The target is a bacterial restriction endonuclease type IV Mrr domain-containing protein, possibly a single domain of it.

Target sequence: MGKGLEFQINQHNKRIRKELHKRLHAMDATEFEQFVGHRLLADLGFEDIEVTKRCKDGGIDVRGTLVVEEVIRIRMAVQVKKWKNNVGTETVQQVRGSLGTHEQGLIITTGDFSPRARAEAARPNAVPVALMNGEQLVAILADKQIGITRNSHDIFELVDADELADSSA

Starting minibinder: DESNFIDARNMMYVFKILAAEAGYGLSNEEVIEIADEFIESLKEQGKPEKVIKAAEKIRKRFEKKLEKEKQ

Structure prediction before any mutation:
């Protein structure tokens, strides 16, 4: 009984996440960059966020400082791709080449990354580049309740009949 | 203070942890392993104790999640 309800809830939530993902793909690219910069990254703890107005700045769309646990600081340069296809190695290399002194790279896409792009991003002899695909993006948005509203409801379940008969308070 | 800034390798740990907090990617056990690697890397780089303690705080959150998972 509760197993069937839980399954239905999970299936519903999967559909909602898929719908959010489709909405992200349908956004205007400029609006998507503003959304990522000013909504998502701010909620993740980025400070001093600058969203660039030109995609020609080596592909970097957002700069800022990520602050974690109020202490750890990371200078971030972020490329945002509204793209259904896999991001390839060339994009990883372009981001890496556009990093300023002590900046760390992040690529956020609504799609995914090719296996070779993932290997290139983590290559031991080069500055690593962090990758966030569309499923990760949607998961974070849902967790932060950006584009999705979370509702909580009580689920009543009967205890074992033996527990009713056992009144050993 | 520039000593509170971390490098790209350590940032990748942080982003994996952030994704896991949103319920994507890694199990709680896997996050604890990454947090241990993160903490070790920070110590090796001579980061201030407050930075190391911040990373340990992250690890502790996932220890608590793992304990709840086993209940």
């Amino acid at each position: 009984m509760g197993k069937g309800l839980e399954f239905q809830i999970n299936q519903h939530n999967k559909r909602i996440r898929k719908e959010l993902h489709k909405r992200l793909h349908a956004m205007d690219a400029t609006e998507f960059e503003q959304f990522v910069g000013h909504r998502l990254l701010a909620d993740l703890g980025f400070e001093d966020i600058e969203v660039t107005k030109r995609c020609k700045d080596g592909g970097i769309d957002v700069r800022g400082t990520l602050v974690v646990e109020e202490v750890i600081r990371i200078r971030m340069a972020v490329q945002v791709k509204k793209w259904k296809n896999n991001v390839g190695t060339e994009t990883v290399q372009q981001v890496r080449g556009s990093l300023g002194t002590h900046e760390q790279g992040l690529i956020i896409t609504t799609g995914d990354f090719s296996p070779r792009a993932r290997a290139e991003a983590a290559r031991p002899n080069a500055v690593p580049v962090a990758l966030m695909n569309g499923e990760q993006l949607v998961a974070i948005l849902a967790d932060k309740q950006i584009g999705i509203t979370r509702n909580s409801h009580d689920i009543f379940e009967l205890v074992d009949a033996d527990e009713l008969a056992d009144s050993s308070a | 203070d520039e000593s509170n800034f971390i490098d790209a390798r350590n940032m990748m740990y942080v982003f994996k942890i952030l994704a896991a907090e949103a319920g994507y990617g890694l199990s709680n056990e896997e996050v604890i392993e990454i947090a241990d690697e993160f903490i070790e890397s920070l110590k090796e780089q001579g980061k201030p104790e407050k930075v190391i303690k911040a990373a340990e705080k992250i690890r502790k959150r996932f220890e608590k999640k793992l304990e709840k998972e086993k209940q």

Every structure and change in binding described here is a computed prediction, not a measurement.

Mutant F5I; predicted target binding is diminished. Phe5, in the binder's N-terminal loop, lies against the target's strand residues Thr65, Arg73, Ile74 and Arg75. Isoleucine reaches only Arg75, which suggests that a compact, branched side chain cannot cover this surface as a flat ring does. The starting design remains the baseline.

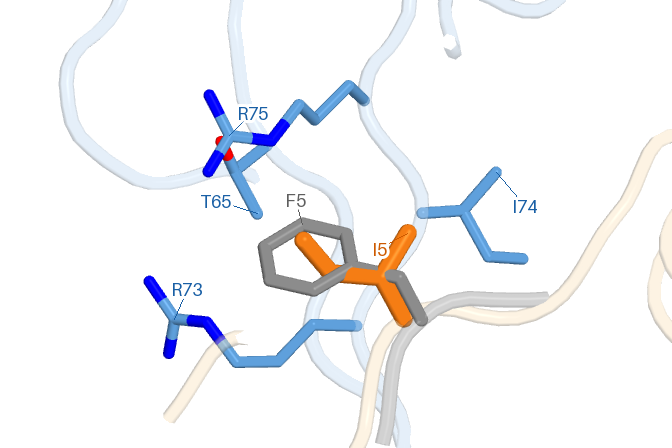
F5I beside target Thr65, Arg73, Ile74 and Arg75, with the old side chain gray, the new one orange and target residues blue. These views use one predicted model apiece and draw its polar contacts as dashes; the text follows the consensus of the predictions, so the two can differ.

If the binder is given V14A, it will likely bind the target worse. Val14, in helix 1, rests on the target's Ile74, which alanine only grazes. Elsewhere, binder Leu18 gains contact with target Leu66, but Asn4, Phe15 and Tyr24 each lose an interaction. Removing two methyl groups probably loosens the hydrophobic packing, and valine stays.

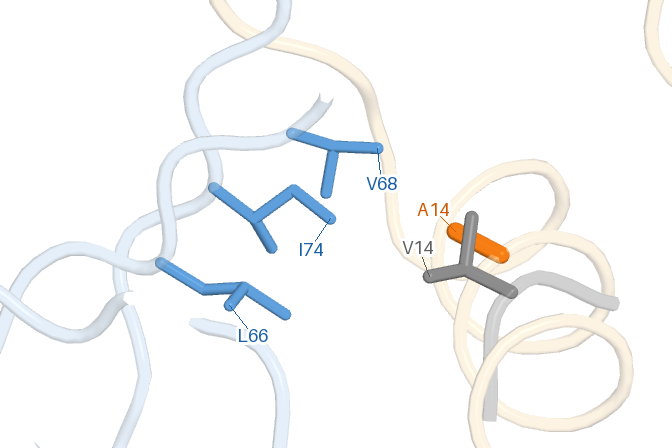
V14A with target Leu66, Val68 and Ile74.

Under K57R, predicted binding is better. Lys57, in helix 3, hardly reaches Glu69 in a target loop. Arginine forms both a salt bridge with that glutamate and a hydrogen bond to its backbone, plausibly because the guanidinium group reaches farther and spreads its donors more widely. This mutant becomes the baseline.

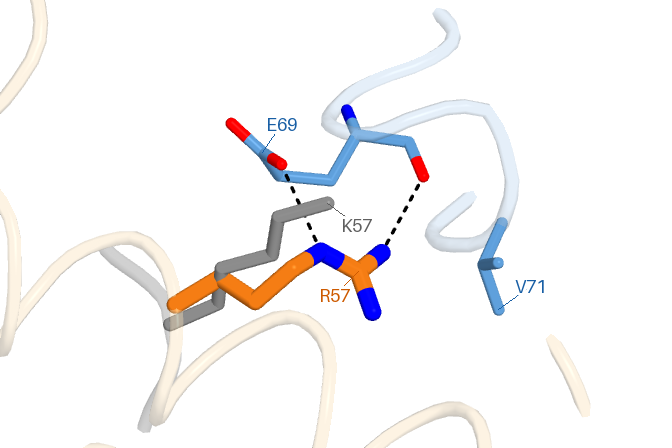
K57R with target Glu69 and Val71.

Mutant Y24E; modelled binding is weakened. Tyr24, in the loop after helix 1, hydrogen-bonds to Glu135 and leans on Gln136 in a target helix. Glutamate touches only Ala139, and binder Phe15 loses target Leu106. A carboxylate cannot replace tyrosine's hydrogen-bond donor and may be repelled by Glu135. The baseline is unchanged.

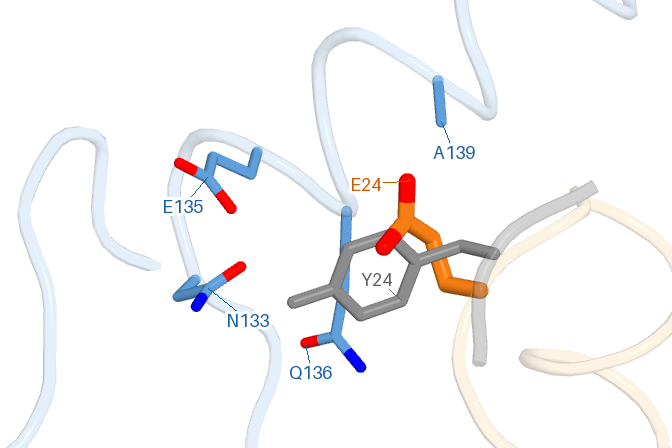
Y24E with target Glu135, Gln136 and Ala139.

Given F5Y, the binder will likely bind the target better. Tyrosine gives up phenylalanine's contact with target Thr65 but still covers Arg73, Ile74 and Arg75. The contacts alone do not explain the gain, though a ring with a polar tip may suit a surface flanked by arginines. Tyr5 joins Arg57 in the baseline.

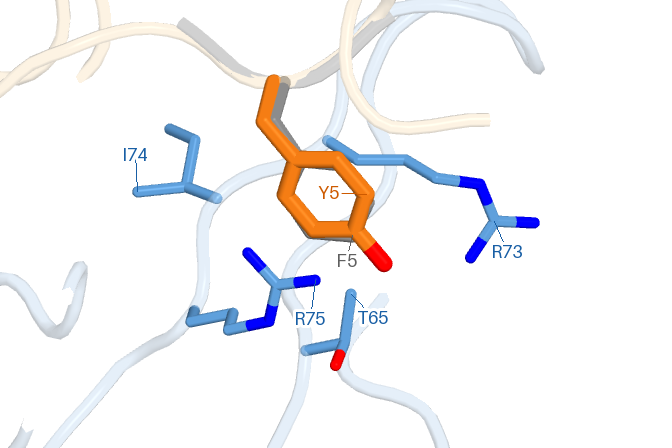
F5Y with target Thr65, Arg73, Ile74 and Arg75.

Under Y24E, now made alongside Tyr5, predicted binding is much worse. Here Tyr24 hydrogen-bonds to target Glu135 and packs against Glu135, Gln136 and Ala139. Glutamate keeps only Ala139, while binder Phe15 slips off target Met76. Losing the ring and setting acid beside acid again seem the likely causes, and Tyr24 is retained.

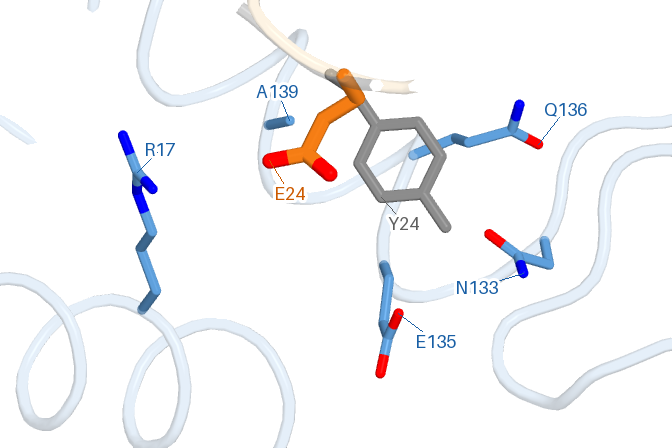
Y24E with target Asn133, Glu135, Gln136 and Ala139.

Mutant A55S; computed binding is greatly diminished. Ala55, in helix 3, only brushes the target's Ile72, as does serine, and binder Met12 loses contact with target Ala130. So small a change in contacts does not account for the drop. A hydroxyl may fit poorly in this nonpolar spot or unsettle the helix. Alanine stays.

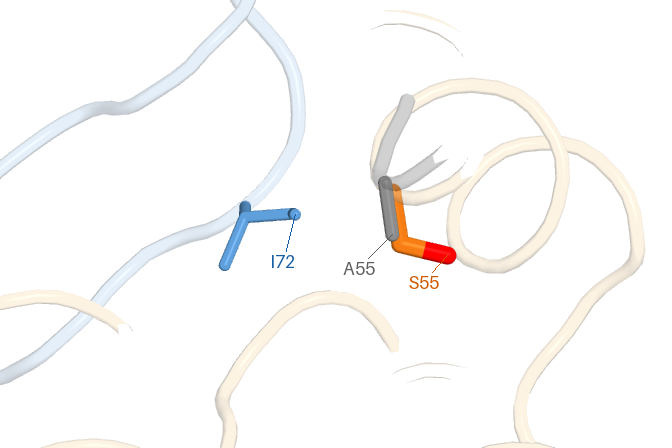
A55S with target Ile72.

With R57H, the binder is expected to bind about as well as the baseline. Arginine's salt bridge, backbone hydrogen bond and packing with target Glu69 give way to a hydrogen bond from histidine to the same residue. Together with the lysine result, this suggests that engaging Glu69 directly matters more here than carrying a full charge. The baseline keeps Arg57.

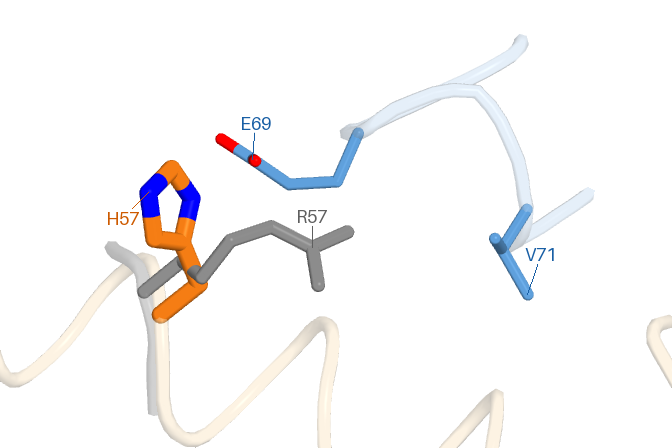
R57H with target Glu69 and Val71.

Under A8W, modelled binding is far worse. Ala8, near the start of helix 1, sits against target Pro128 and makes a backbone hydrogen bond to Gln104. Tryptophan contacts Val127 as well as Pro128, but the hydrogen bond disappears. The bulky indole probably prevents the backbone's close approach, and the mutation is dropped.

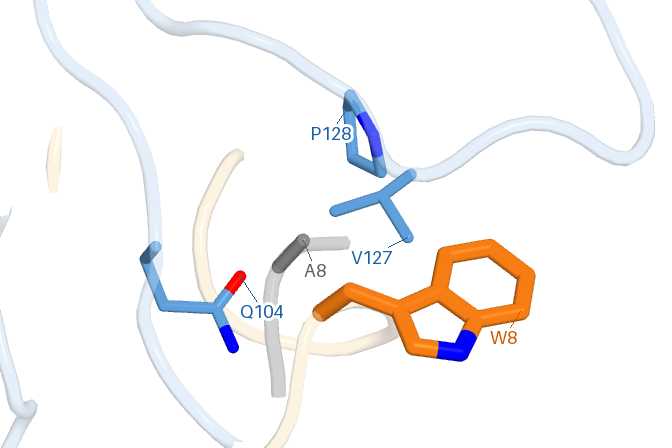
A8W with target Gln104, Val127 and Pro128.

Mutant R61Q; predicted binding is sharply reduced. Arg61, one helical turn from Arg57, also forms a salt bridge with target Glu69. Glutamine offers a neutral hydrogen bond instead, and binder Ala54 loses its own contact with Glu69. Unlike position 57, this site appears to need arginine's charge or length, so Arg61 remains.

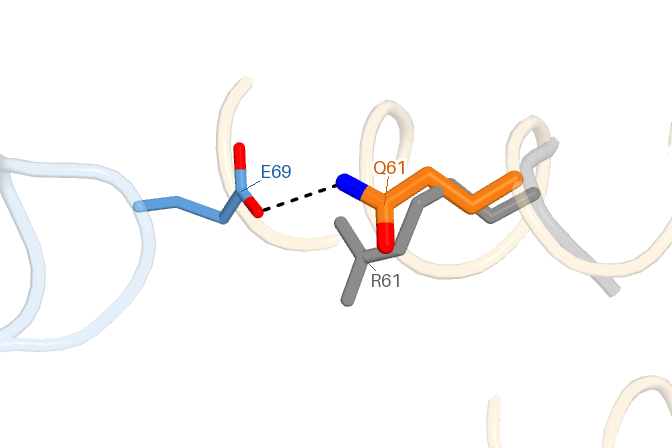
R61Q with target Glu69.

If the binder is given M11Y, it will likely bind much worse. Met11, in helix 1, fits among target Ile74, Gln104 and Ala130. Tyrosine keeps these and adds Met76, but binder Phe15, a turn away, loses both Leu66 and Met76. The rigid ring seems to crowd its neighbor where flexible methionine leaves room. Met11 is kept.

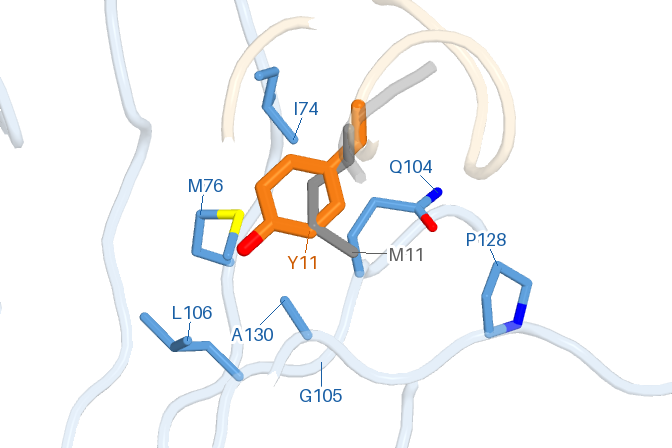
M11Y with target Ile74, Met76, Gln104 and Ala130.

Under D7L, computed binding is far worse. Asp7, just before helix 1, grazes target Gln104, while leucine finds no stable partner. Binder Ala8 gains packing on Gln104, but Val14 loses target Ile74 and Ala54 loses Val71. Aspartate often caps the start of a helix, so the cost may lie in the binder's own shape. The baseline stands.

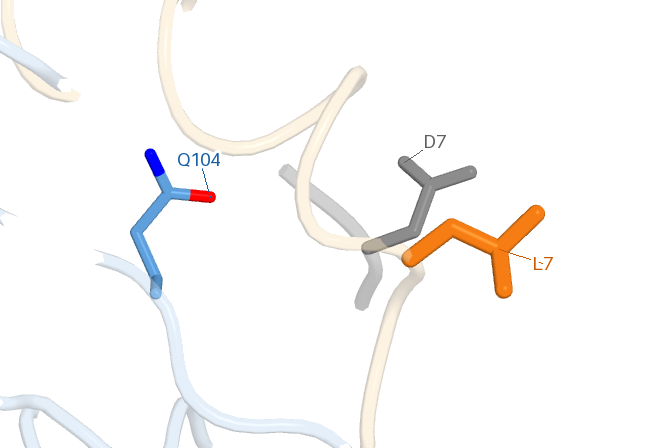
D7L with target Gln104.

Mutant E21L; predicted binding is greatly diminished. Glu21, late in helix 1, scarcely meets target Asp143, and leucine has no lasting target contact. Binder Ala8 trades target Pro128 for Val127 and Leu18 gains Leu66, while Met11 loses Ala130 and Ile6 loses its backbone hydrogen bond with Arg73. This points to a shifted binding position, for which the local contacts give no clear reason. Glu21 stays.

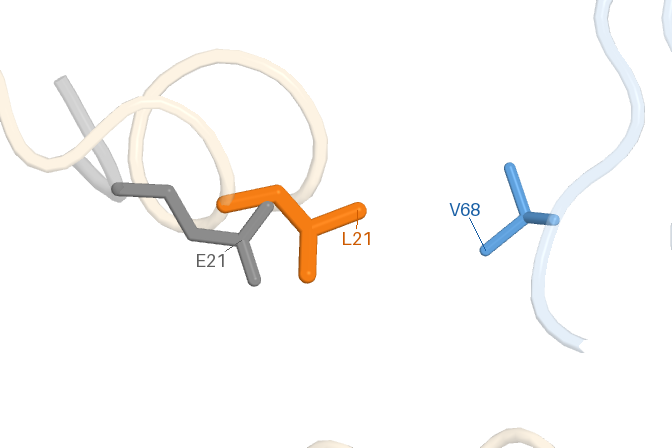
E21L with target Val68, the old binder superimposed on the new pose.

Given L18V, the binder will likely bind much worse. Leu18, in helix 1, lightly touches target Leu66, and valine just as lightly touches Leu44. That exchange explains little, but valine is shorter and less suited to helices, so it may fill this hydrophobic site poorly. Leucine is retained.

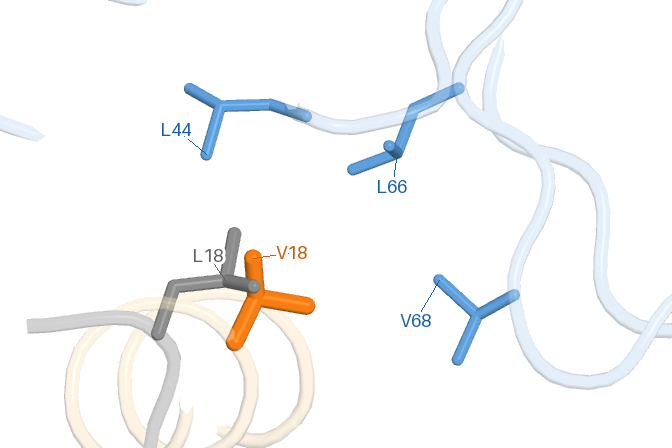
L18V with target Leu44, Leu66 and Val68.

Under Y5Q, modelled binding is far worse. Glutamine abandons tyrosine's packing on target Arg73, Ile74 and Arg75 for a hydrogen bond to the backbone of His102. Binder Met12 and Val14 also lose target Pro128 and Ile74, respectively. As with isoleucine, the lesson appears to be that this site needs an aromatic face. Tyr5 remains.

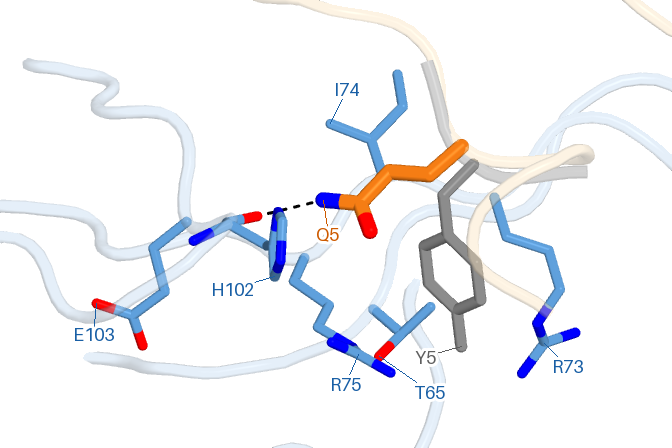
Y5Q with target Arg73, Ile74, Arg75 and His102.

Mutant A19Y; predicted binding is greatly enhanced. Ala19, in helix 1, hardly touches target Gln136. Tyrosine packs against Met132, Gln136 and Ile140 and hydrogen-bonds to the backbone of Leu131. It apparently fills space that alanine leaves empty, burying its ring while satisfying its hydroxyl. This mutant becomes the baseline.

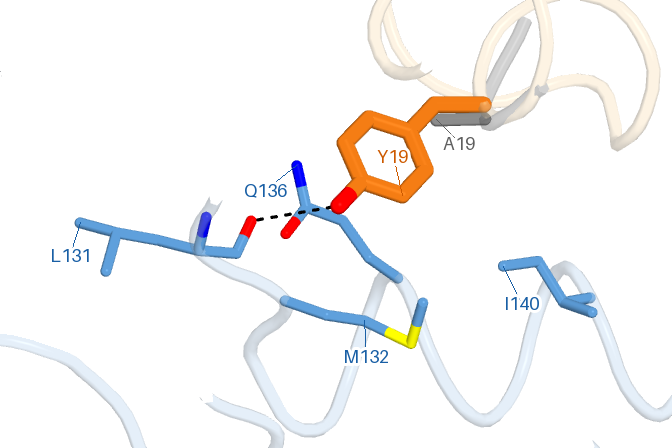
A19Y with target Leu131, Met132, Gln136 and Ile140.

The best design overall carries F5Y, A19Y and K57R. It is predicted to bind far better than the start, with a confidently modelled interface.

Final sequence: DESNYIDARNMMYVFKILYAEAGYGLSNEEVIEIADEFIESLKEQGKPEKVIKAAERIRKRFEKKLEKEKQ

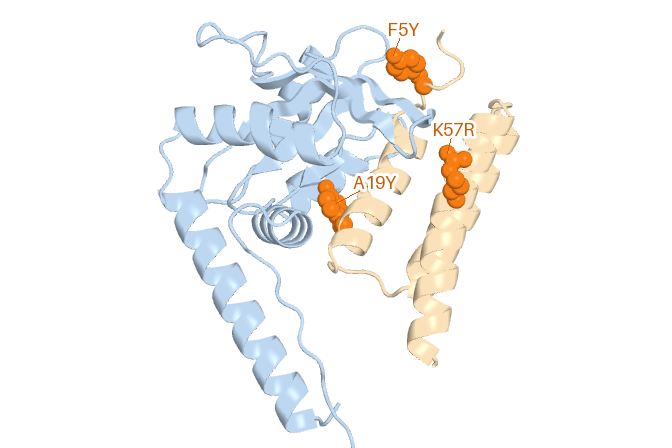
The final complex, with the target pale blue, the binder pale orange and the mutated side chains as orange spheres.

The predictions favor a binder whose N-terminal loop pairs with the target's strand, through backbone hydrogen bonds from Asn4 and Ile6 to Arg73. An aromatic residue belongs at binder position 5, preferably tyrosine, which in the final model also hydrogen-bonds to Arg73.

Along helix 1, they favor a small residue at 8, flexible methionine at 11, and the hydrophobic Val14, Phe15 and Leu18, which together cover target Leu44, Leu66, Ile74, Met76 and Ala130. Tyrosines at 19 and 24 supply both packing and hydrogen bonds around the target's Leu131 to Ile140. From helix 3, target Glu69 is best met by arginine at 61 and arginine or histidine at 57.

The predictions argue against bulky rings at binder positions 8 and 11, shorter side chains at 14 and 18, an acid at 24 and neutral glutamine at 61. They also favor leaving Asp7, Glu21 and Ala55 in place, since the substitution tried at each carries a large predicted cost even though these residues make little contact with the target.